Designing a minibinder against RimP

A phenylalanine near the C terminus stands out in the site on this target, ribosome maturation factor RimP from a Bacteroidota bacterium. The starting design, a 78-residue minibinder, gathers hydrophobic side chains around that ring and pairs one of its strands with a target strand, beside a target helix.

Target sequence: MISKEIVRELVEERIEGTDIFIVSIDISSGNKILVTIDADSGVSIEKCMSVSRNVEHNLDREEQDFALEVTSFGLTSAFVLARQYNKYIGKKIEVSNHESKKIKGTLLKFNDNELSLELDLTKKEIKSGVEATIIISFDDIKESKAIISFKK

Starting binder sequence: NPNRVEGYSWSALPLEDGTELVIVVGGLRGDRKEVRERVEREHKKQLKRFQREFELSEEALEQMERQLEEQLREVEEQ

Backbone model:
Amino acid sequence: MISKEIVRELVEERIEGTDIFIVSIDISSGNKILVTIDADSGVSIEKCMSVSRNVEHNLDREEQDFALEVTSFGLTSAFVLARQYNKYIGKKIEVSNHESKKIKGTLLKFNDNELSLELDLTKKEIKSGVEATIIISFDDIKESKAIISFKK
Amino acid sequence: NPNRVEGYSWSALPLEDGTELVIVVGGLRGDRKEVRERVEREHKKQLKRFQREFELSEEALEQMERQLEEQLREVEEQ
């Protein structure tokens, strides 16, 4: 069975000194390796290919076969790192509380205890005096996710 | 062994901020037909996840499927 620690070491060797960081490494039955990465300047095919090649070419295939997948952030994972929040300052995120209620907004700032969002208020909400900026304690947050927008 | 090939495939969709949503599937070796089938299967599995999680338009999905077909042709020609 392939070691997660060995895979992590190989990824870390490649990304040392770059703006790429590991979001998660998962190894499932049949030696299916999933590496999810993100980068401060954003992910690209070249960044994912660079990581994929270093892992694949340095794992010992004579002992075990494997499948390797390297994907960009946001496929399956909620934010798990402060660095992910920092990357999304000024961008749309979705925050879920422990009752699975969801709030969407633009991430303004965060610290160890809380984050603030700017909401897209309706005209009715604006006229009612609803505050556009809300503060949410991390204790109340179940998960945060990026809202992904594609070019059209 | 001259009948063994390596399987790689990738898909990338540009995002509004100039970055990309990326899948890379690699690490697959074996007989040409078997590798092609495994690459296609694993890549399509991830495309279905993308479609569900991000509500991809038909155009975006078609673009990613065209990228996959190009990669599969490269496996066949290896």
């Amino acid at each position: 069975m392939i070691s997660k620690e060995i895979v992590r070491e190989l990824v870390e060797e490649r990304i040392e000194g770059t703006d790429i960081f590991i979001v998660s490494i998962d190894i499932s039955s049949g030696n299916k390796i999933l590496v999810t990465i993100d980068a401060d300047s954003g992910v690209s095919i070249e960044k994912c290919m660079s990581v994929s090649r270093n892992v694949e070419h340095n794992l010992d295939r004579e002992e075990q076969d494997f499948a390797l997948e390297v994907t960009s952030f946001g496929l399956t994972s909620a934010f798990v790192l402060a660095r992910q929040y920092n990357k999304y300052i000024g961008k749309k995120i979705e925050v879920s509380n422990h009752e699975s209620k969801k709030i969407k907004g633009t991430l303004l700032k965060f610290n160890d205890n809380e984050l603030s969002l700017e909401l897209d208020l309706t005209k009715k909400e604006i006229k009612s005096g609803v505050e556009a900026t809300i503060i949410i304690s991390f204790d109340d947050i179940k998960e945060s996710k990026a809202i992904i927008s594609f070019k059209k | 062994n001259p009948n063994r090939v390596e399987g790689y495939s990738w898909s990338a969709l540009p995002l509004e901020d100039g970055t990309e949503l990326v899948i890379v599937v690699g690490g697959l070796r074996g007989d040409r037909k078997e590798v092609r089938e495994r690459v296609e299967r694993e890549h399509k599995k991830q495309l279905k996840r993308f479609q569900r999680e991000f509500e991809l338009s038909e155009e975006a999905l078609e673009q990613m499927e065209r990228q996959l077909e190009e990669q599969l042709r490269e496996v066949e020609e290896q």

All structures and outcomes are computed rather than measured, with each effect judged by how a structure prediction model rates one interface against another. Every substitution is in the binder, and each mutant is made from and compared with the template, the best design so far.

What follows from Y to R at position 8 with V to T at position 24? In the binder's first strand, Y8 lies against target E56 and hydrogen bonds to it. In the second, V24 touches target C48 and M49 and pairs its backbone with target V70.

Prediction: The mutant scores below the template. It cannot be placed reliably on the target, so no contacts are available to explain the loss.

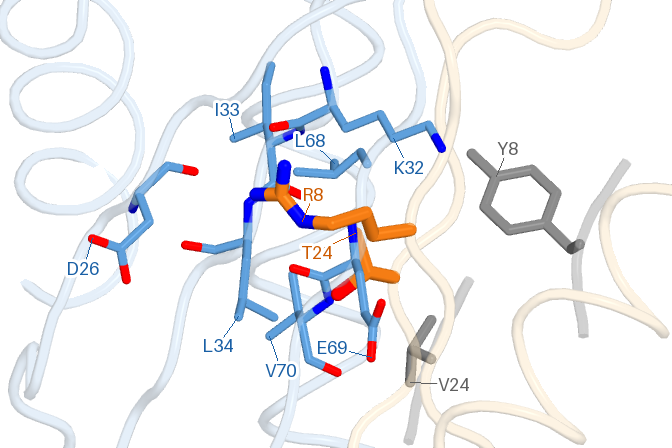
Y to R at position 8 and V to T at position 24, laid onto the template's pose near target K32, L34 and E69, with old side chains gray, new ones orange and target residues blue. Dashes in these pictures mark polar contacts in a single prediction; the description keeps to bonds found in a majority of the models.

What if Y to R at position 8 comes with E to D at position 16 and A to Q at position 60? Binder Y8 meets target E56, loop residue E16 pairs its backbone with target S149, and A60, in the second helix, has no lasting contact.

Prediction: Predicted affinity rises sharply, and this mutant becomes the template. Binder R8 forms a salt bridge with target E56 and rests on target M49, despite the nearby positive charge of target R53. Binder D16 retains the contacts of E16, while Q60 grazes target F150. The new charge pair is a plausible contributor, although no substitution is tested alone.

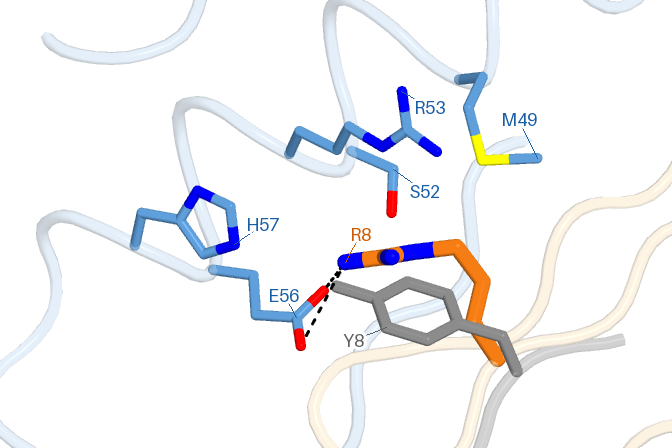
Y to R at position 8, with target M49, R53 and E56.

How does the binder respond to G to R at position 26 and E to F at position 53? Its G26 pairs with the backbone of target L68, and E53, in the first helix, brushes target G74 and T76.

Prediction: The pair is expected to reduce affinity greatly. The binder adopts another pose, in which R26 trades the backbone bond for a salt bridge with target E69 and F53 has no steady partner. Strand pairing may matter more here than an added charge pair.

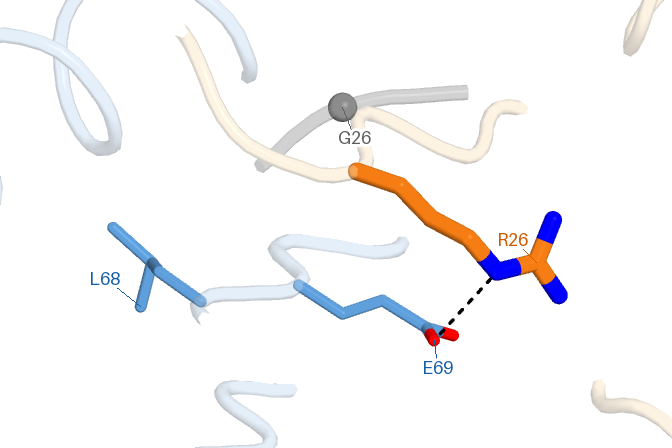
G to R at position 26, with target L68 and E69 and the old binder laid onto the new pose.

What comes of D to M at position 16, V to K at position 24 and R to D at position 29? Binder D16 holds target S149, V24 covers target C48 and M49, and R29, in the third strand, lies against the similarly charged target R61.

Prediction: Predicted affinity falls steeply, and no dependable pose emerges. Putting a charged lysine on a nonpolar patch could be costly, but there are no contacts to confirm this.

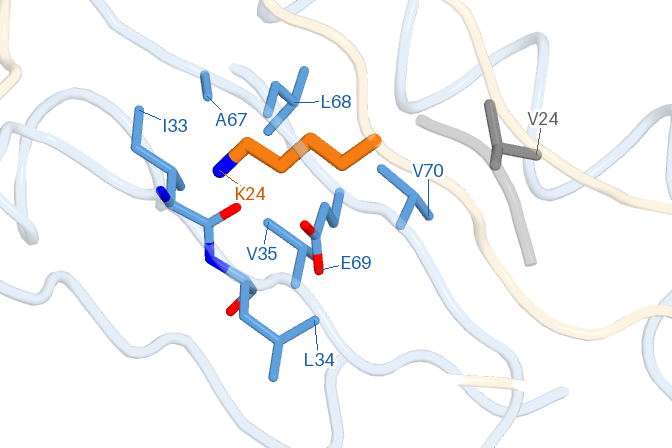
V to K at position 24, laid onto the template's pose near target L34, L68 and V70.

What is the effect of E to D at position 6 with L to M at position 15? Both sit in the binder's first strand, E6 near the like charge of target E56 and L15 against target F150.

Prediction: The combination is computed to be highly unfavorable. The pose changes, and neither new residue keeps a stable contact. Although both substitutions are conservative, flexible methionine may fit the ring less well than branched leucine.

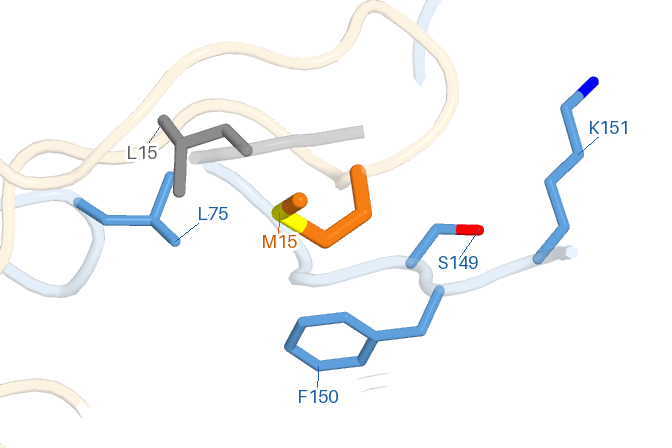
L to M at position 15, with target L75, S149, F150 and K151.

How do G to E at position 26 and Q to D at position 60 fare? Binder G26 bonds to the backbone of target L68, and Q60 just reaches target F150.

Prediction: They are predicted to diminish binding. Binder E26 keeps the backbone bond and adds a hydrogen bond to target S52, but sits near the negative target E56, while D60 skims target F150 and K152. Binder R8 loses its salt bridge and its contact with target M49, suggesting that the new glutamate disturbs that neighborhood.

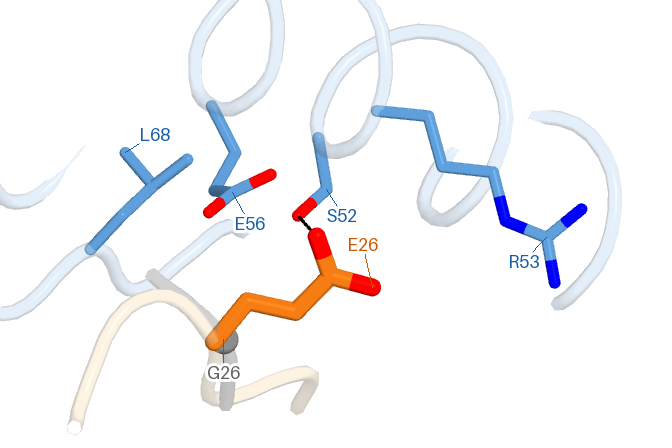
G to E at position 26, with target S52, R53, E56 and L68.

What happens with D to T at position 31 and M to L at position 64? Binder D31 lies in a loop and M64 in the second helix, and neither consistently touches the target.

Prediction: This pair is expected to enhance affinity greatly, and both substitutions join the template. The new residues also lack steady target contacts. Elsewhere, binder L21 gains target G74, I23 moves from target T71 to target E69 and L75, and A12 and E20 stop packing against target I45. The contacts offer no direct explanation, though the binder's fold may present its second strand differently.

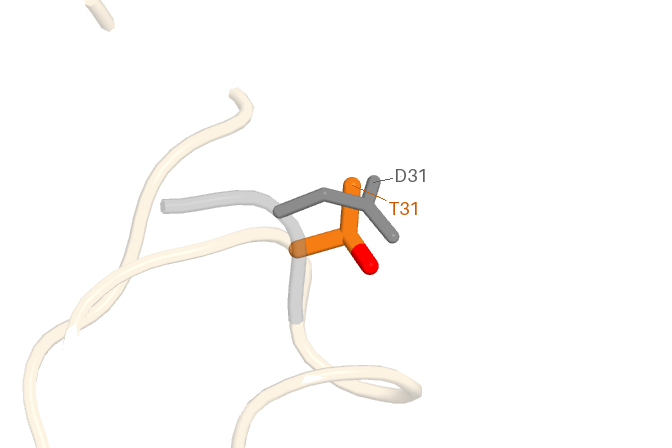
D to T at position 31, with no target residue near enough to draw.

Where do E to L at position 20 and V to T at position 24 lead? Binder E20 touches target S44 and hydrogen bonds to the backbones of target V43 and I45, while V24 rests on target C48 and M49.

Prediction: The mutant scores far below the template. Binder L20 packs against target I45 but loses the hydrogen bond to it. Binder T24 adds a hydrogen bond to the backbone of target V70 and leaves the nonpolar patch. Each position seems to receive chemistry less suited to its surroundings.

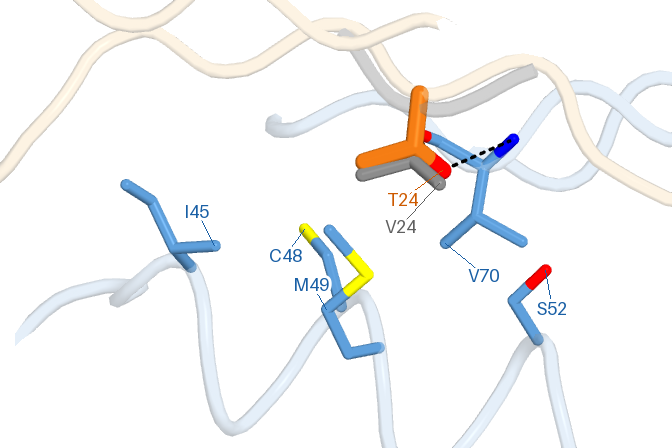
V to T at position 24, with target C48, M49 and V70.

What about L to W at position 15, V to W at position 25 and G to R at position 26? The old residues meet target F150, E69 and L68, respectively.

Prediction: A large fall in affinity is predicted. Binder W15 moves to target Y88 and I148, and R26 forms a salt bridge with target E69. Binder W25 touches target M49 and S52 and pairs with the backbone of target V70, normally the partner of binder V24. The bulky side chains may push the strand out of register.

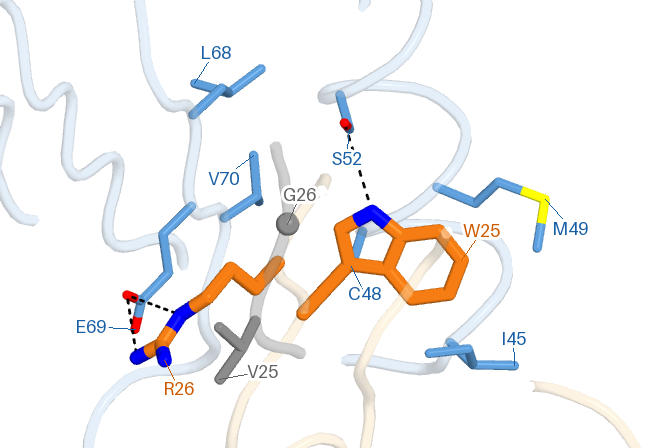
V to W at position 25 and G to R at position 26, with target M49, S52, E69 and V70 and the old binder laid onto the new pose.

How does a mutant with D to A at position 16 and V to L at position 22 compare? Binder D16 now bonds to target S149 through both side chain and backbone. Binder V22 sits among target S44, I45 and C48 and pairs with target S72.

Prediction: Predicted affinity falls. Binder A16 keeps the backbone bond but cannot make the side-chain one. Binder L22 additionally reaches target V43, while E20 loses target S44 and V24 loses target C48, perhaps because leucine crowds its neighbors.

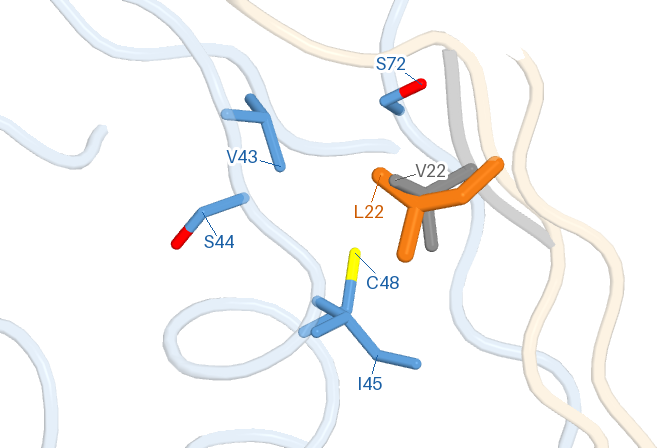
V to L at position 22, with target V43, S44, I45, C48 and S72.

What results from L to M at position 15 with V to F at position 22? Binder L15 leans on target F150, and V22 on target S44, I45 and C48.

Prediction: These substitutions are predicted to diminish binding severely. Binder M15 shifts to target I148. Binder F22 extends to target I37, V43 and T71, but E20 loses its backbone bond to target V43. The ring's wider reach appears to come at the expense of backbone pairing.

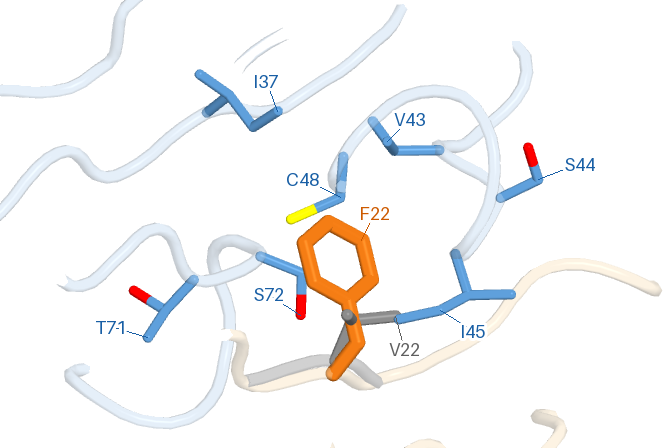
V to F at position 22, with target I37, V43, C48 and T71.

What do R to H at position 8, D to L at position 16 and F to W at position 50 bring? Binder R8 bridges to target E56, D16 bonds to target S149, and F50, in the first helix, touches target L75.

Prediction: The set is computed to be very unfavorable. Binder H8 retains target M49 and hydrogen bonds to target S52, but the salt bridge is gone. Binder L16 leaves target S149 for target F150, and both W50 and I23 lose target L75. Any of these losses could contribute.

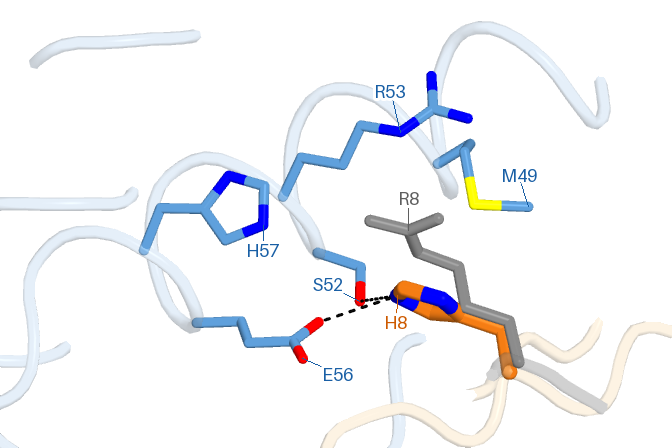
R to H at position 8, with target M49, S52 and E56.

How do L to A at position 15, F to W at position 50 and F to L at position 54 play out? Binder L15 contacts target F150, F50 contacts target L75, and loop residue F54 spans target I148 and F150.

Prediction: They are expected to reduce affinity. Binder A15 only brushes the target's tail, W50 keeps target L75, and L54 touches target L75 and F150. Binder P14 loses its backbone bond to target K151. Smaller side chains probably hold the tail less snugly.

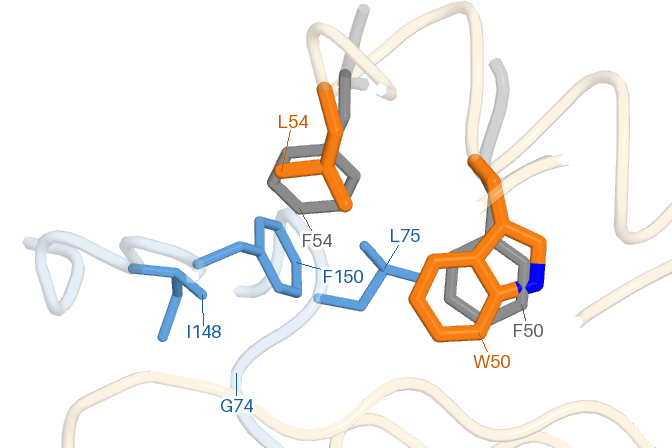
F to L at position 54 and F to W at position 50, with target L75, I148 and F150.

What if R to L at position 8 accompanies F to W at position 50? Binder R8 engages target M49 and E56, and F50 lies on target L75.

Prediction: This mutant scores below the template. Binder L8 preserves the contact with target M49 but has no charge to offer target E56, while W50 and I23 lose target L75. The missing salt bridge, the looser packing or both may be responsible.

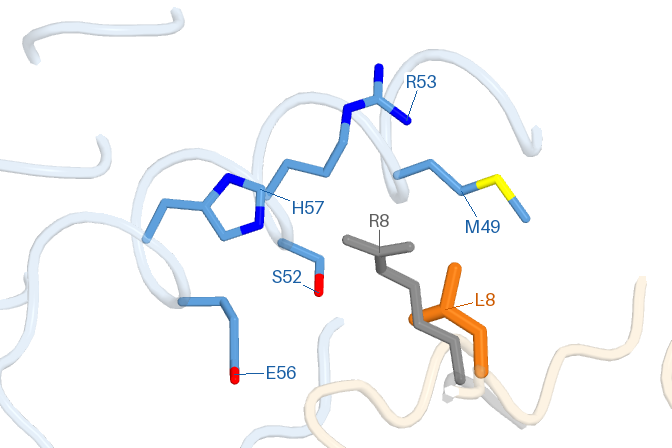
R to L at position 8, with target M49, R53 and E56.

What follows from T to L at position 19, R to Y at position 29 and E to H at position 53? Binder T19 starts the second strand against target G42, R29 touches target R61, and E53 now lacks a regular partner.

Prediction: Computed affinity falls. Binder L19 turns to target K87, Y29 loses contact, and H53 reaches target T76. Binder E20 no longer pairs with target V43, suggesting that the start of the strand loosens.

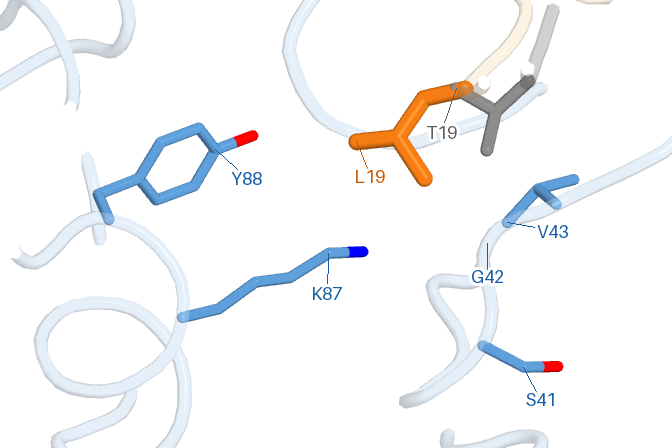
T to L at position 19, with target G42, V43 and K87.

How does the interface take L to F at position 21 and V to E at position 24? Binder L21 touches target G74, L75 and F150, and V24 covers target C48 and M49.

Prediction: The pair is computed to be unfavorable. Binder F21 loses target G74, while E24 leaves its patch to touch target I45 and hydrogen bond to target S52. Binder I23 and F50 lose target L75, and D17 loses its salt bridge to target K91. The new contacts apparently do not repay these losses.

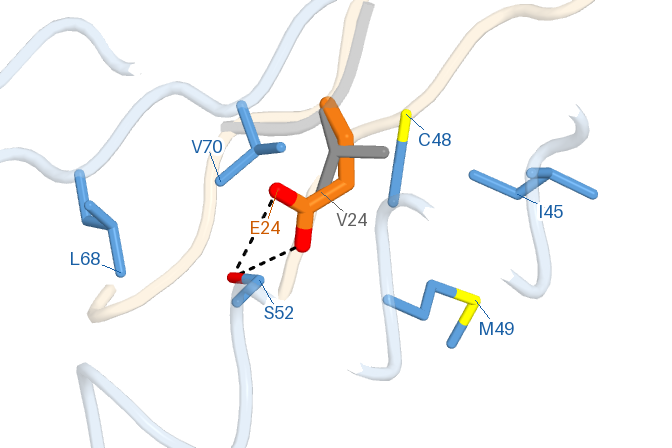
V to E at position 24, with target I45, C48, M49 and S52.

What comes of L to A at position 13 with D to Y at position 16? Binder L13 sits against target F150, and D16 bonds to the adjacent target S149.

Prediction: The mutant scores far below the template, and its placement is too uncertain for contacts to be read. A poorer grip on the target's tail is one possible cause.

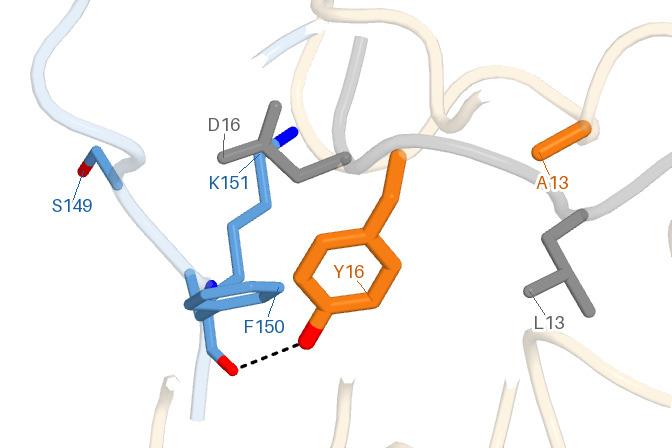
L to A at position 13 and D to Y at position 16, laid onto the template's pose beside target S149, F150 and K151.

What is the effect of W to T at position 10, L to R at position 15 and D to E at position 16? Binder W10 covers target I45 and M49, L15 meets target F150, and D16 bonds to target S149.

Prediction: Together they are predicted to diminish binding. Binder T10 keeps only target I45, R15 moves to target I148, E16 lacks the side-chain hydrogen bond, and D17 loses its salt bridge. Reduced cover of the target's hydrophobic side chains is a likely factor.

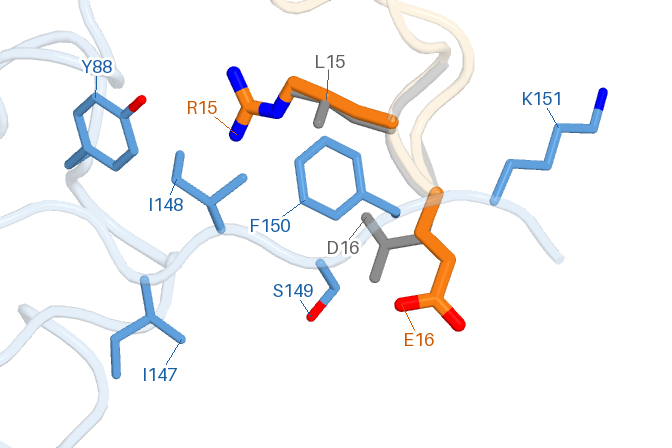
L to R at position 15 and D to E at position 16, with target I148, S149 and F150.

How do I to V at position 23 and R to Q at position 29 fare? Binder I23 lies against target E69 and L75, and R29 against target R61.

Prediction: Predicted affinity is essentially unchanged, and the template stays. Binder V23 touches target E69 and T71, and Q29 only grazes target R61. Valine suits a strand much as isoleucine does, and relief of charge repulsion may offset the lost packing.

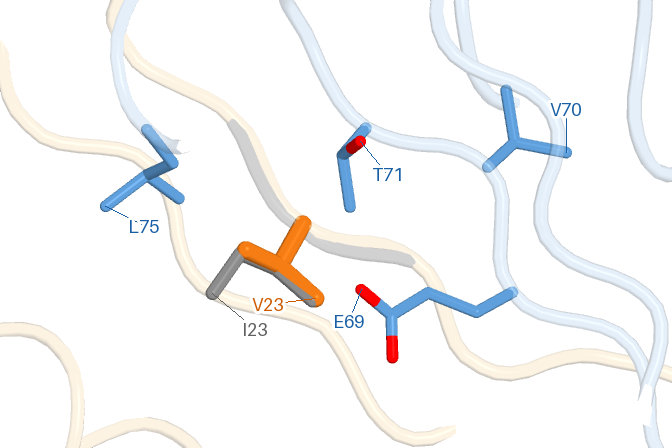
I to V at position 23, with target E69, T71 and L75.

The best design overall carries Y to R at position 8, E to D at position 16, D to T at position 31, A to Q at position 60 and M to L at position 64. It scores far above the starting design, and its interface is predicted with confidence.

Final binder sequence: NPNRVEGRSWSALPLDDGTELVIVVGGLRGTRKEVRERVEREHKKQLKRFQREFELSEEQLEQLERQLEEQLREVEEQ

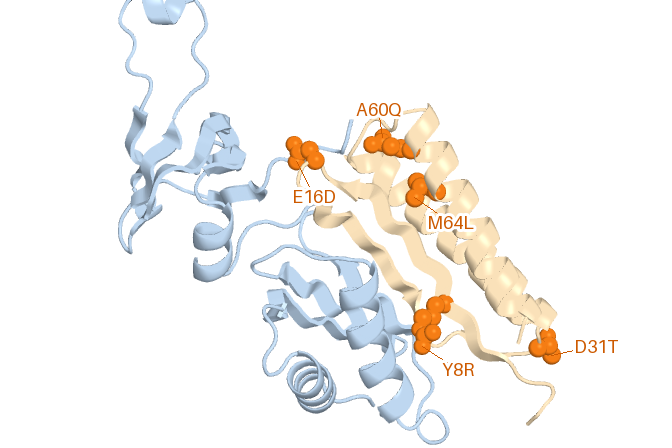
The whole final complex, with the target pale blue, the binder pale orange and side chains that differ from the start as orange spheres.

The predictions favor a binder whose second strand pairs through positions 20, 22, 24 and 26 with the backbones of target V43, S72, V70 and L68. They prefer glutamate at 20, compact hydrophobic valines at 22 and 24, and glycine at 26. Around target F150 and L75, they favor binder leucines at 13, 15 and 21 and phenylalanines at 50 and 54. Binder R8 and W10 suit the target helix, offering a positive charge to target E56 and nonpolar cover to target I45 and M49, while binder D16 and D17 supply polar partners for target S149 and K91. Binder T31 and L64 are favored as a pair despite lying outside the interface.

Because every mutant combines substitutions, these preferences by position remain inferences. The predictions weigh against larger side chains at binder positions 22 and 26, polar or charged ones at 24, tryptophan at 50, and replacement of L15 or D16. Above all, they disfavor gaining a side-chain contact at the cost of backbone pairing or of the hydrophobic cluster around target F150.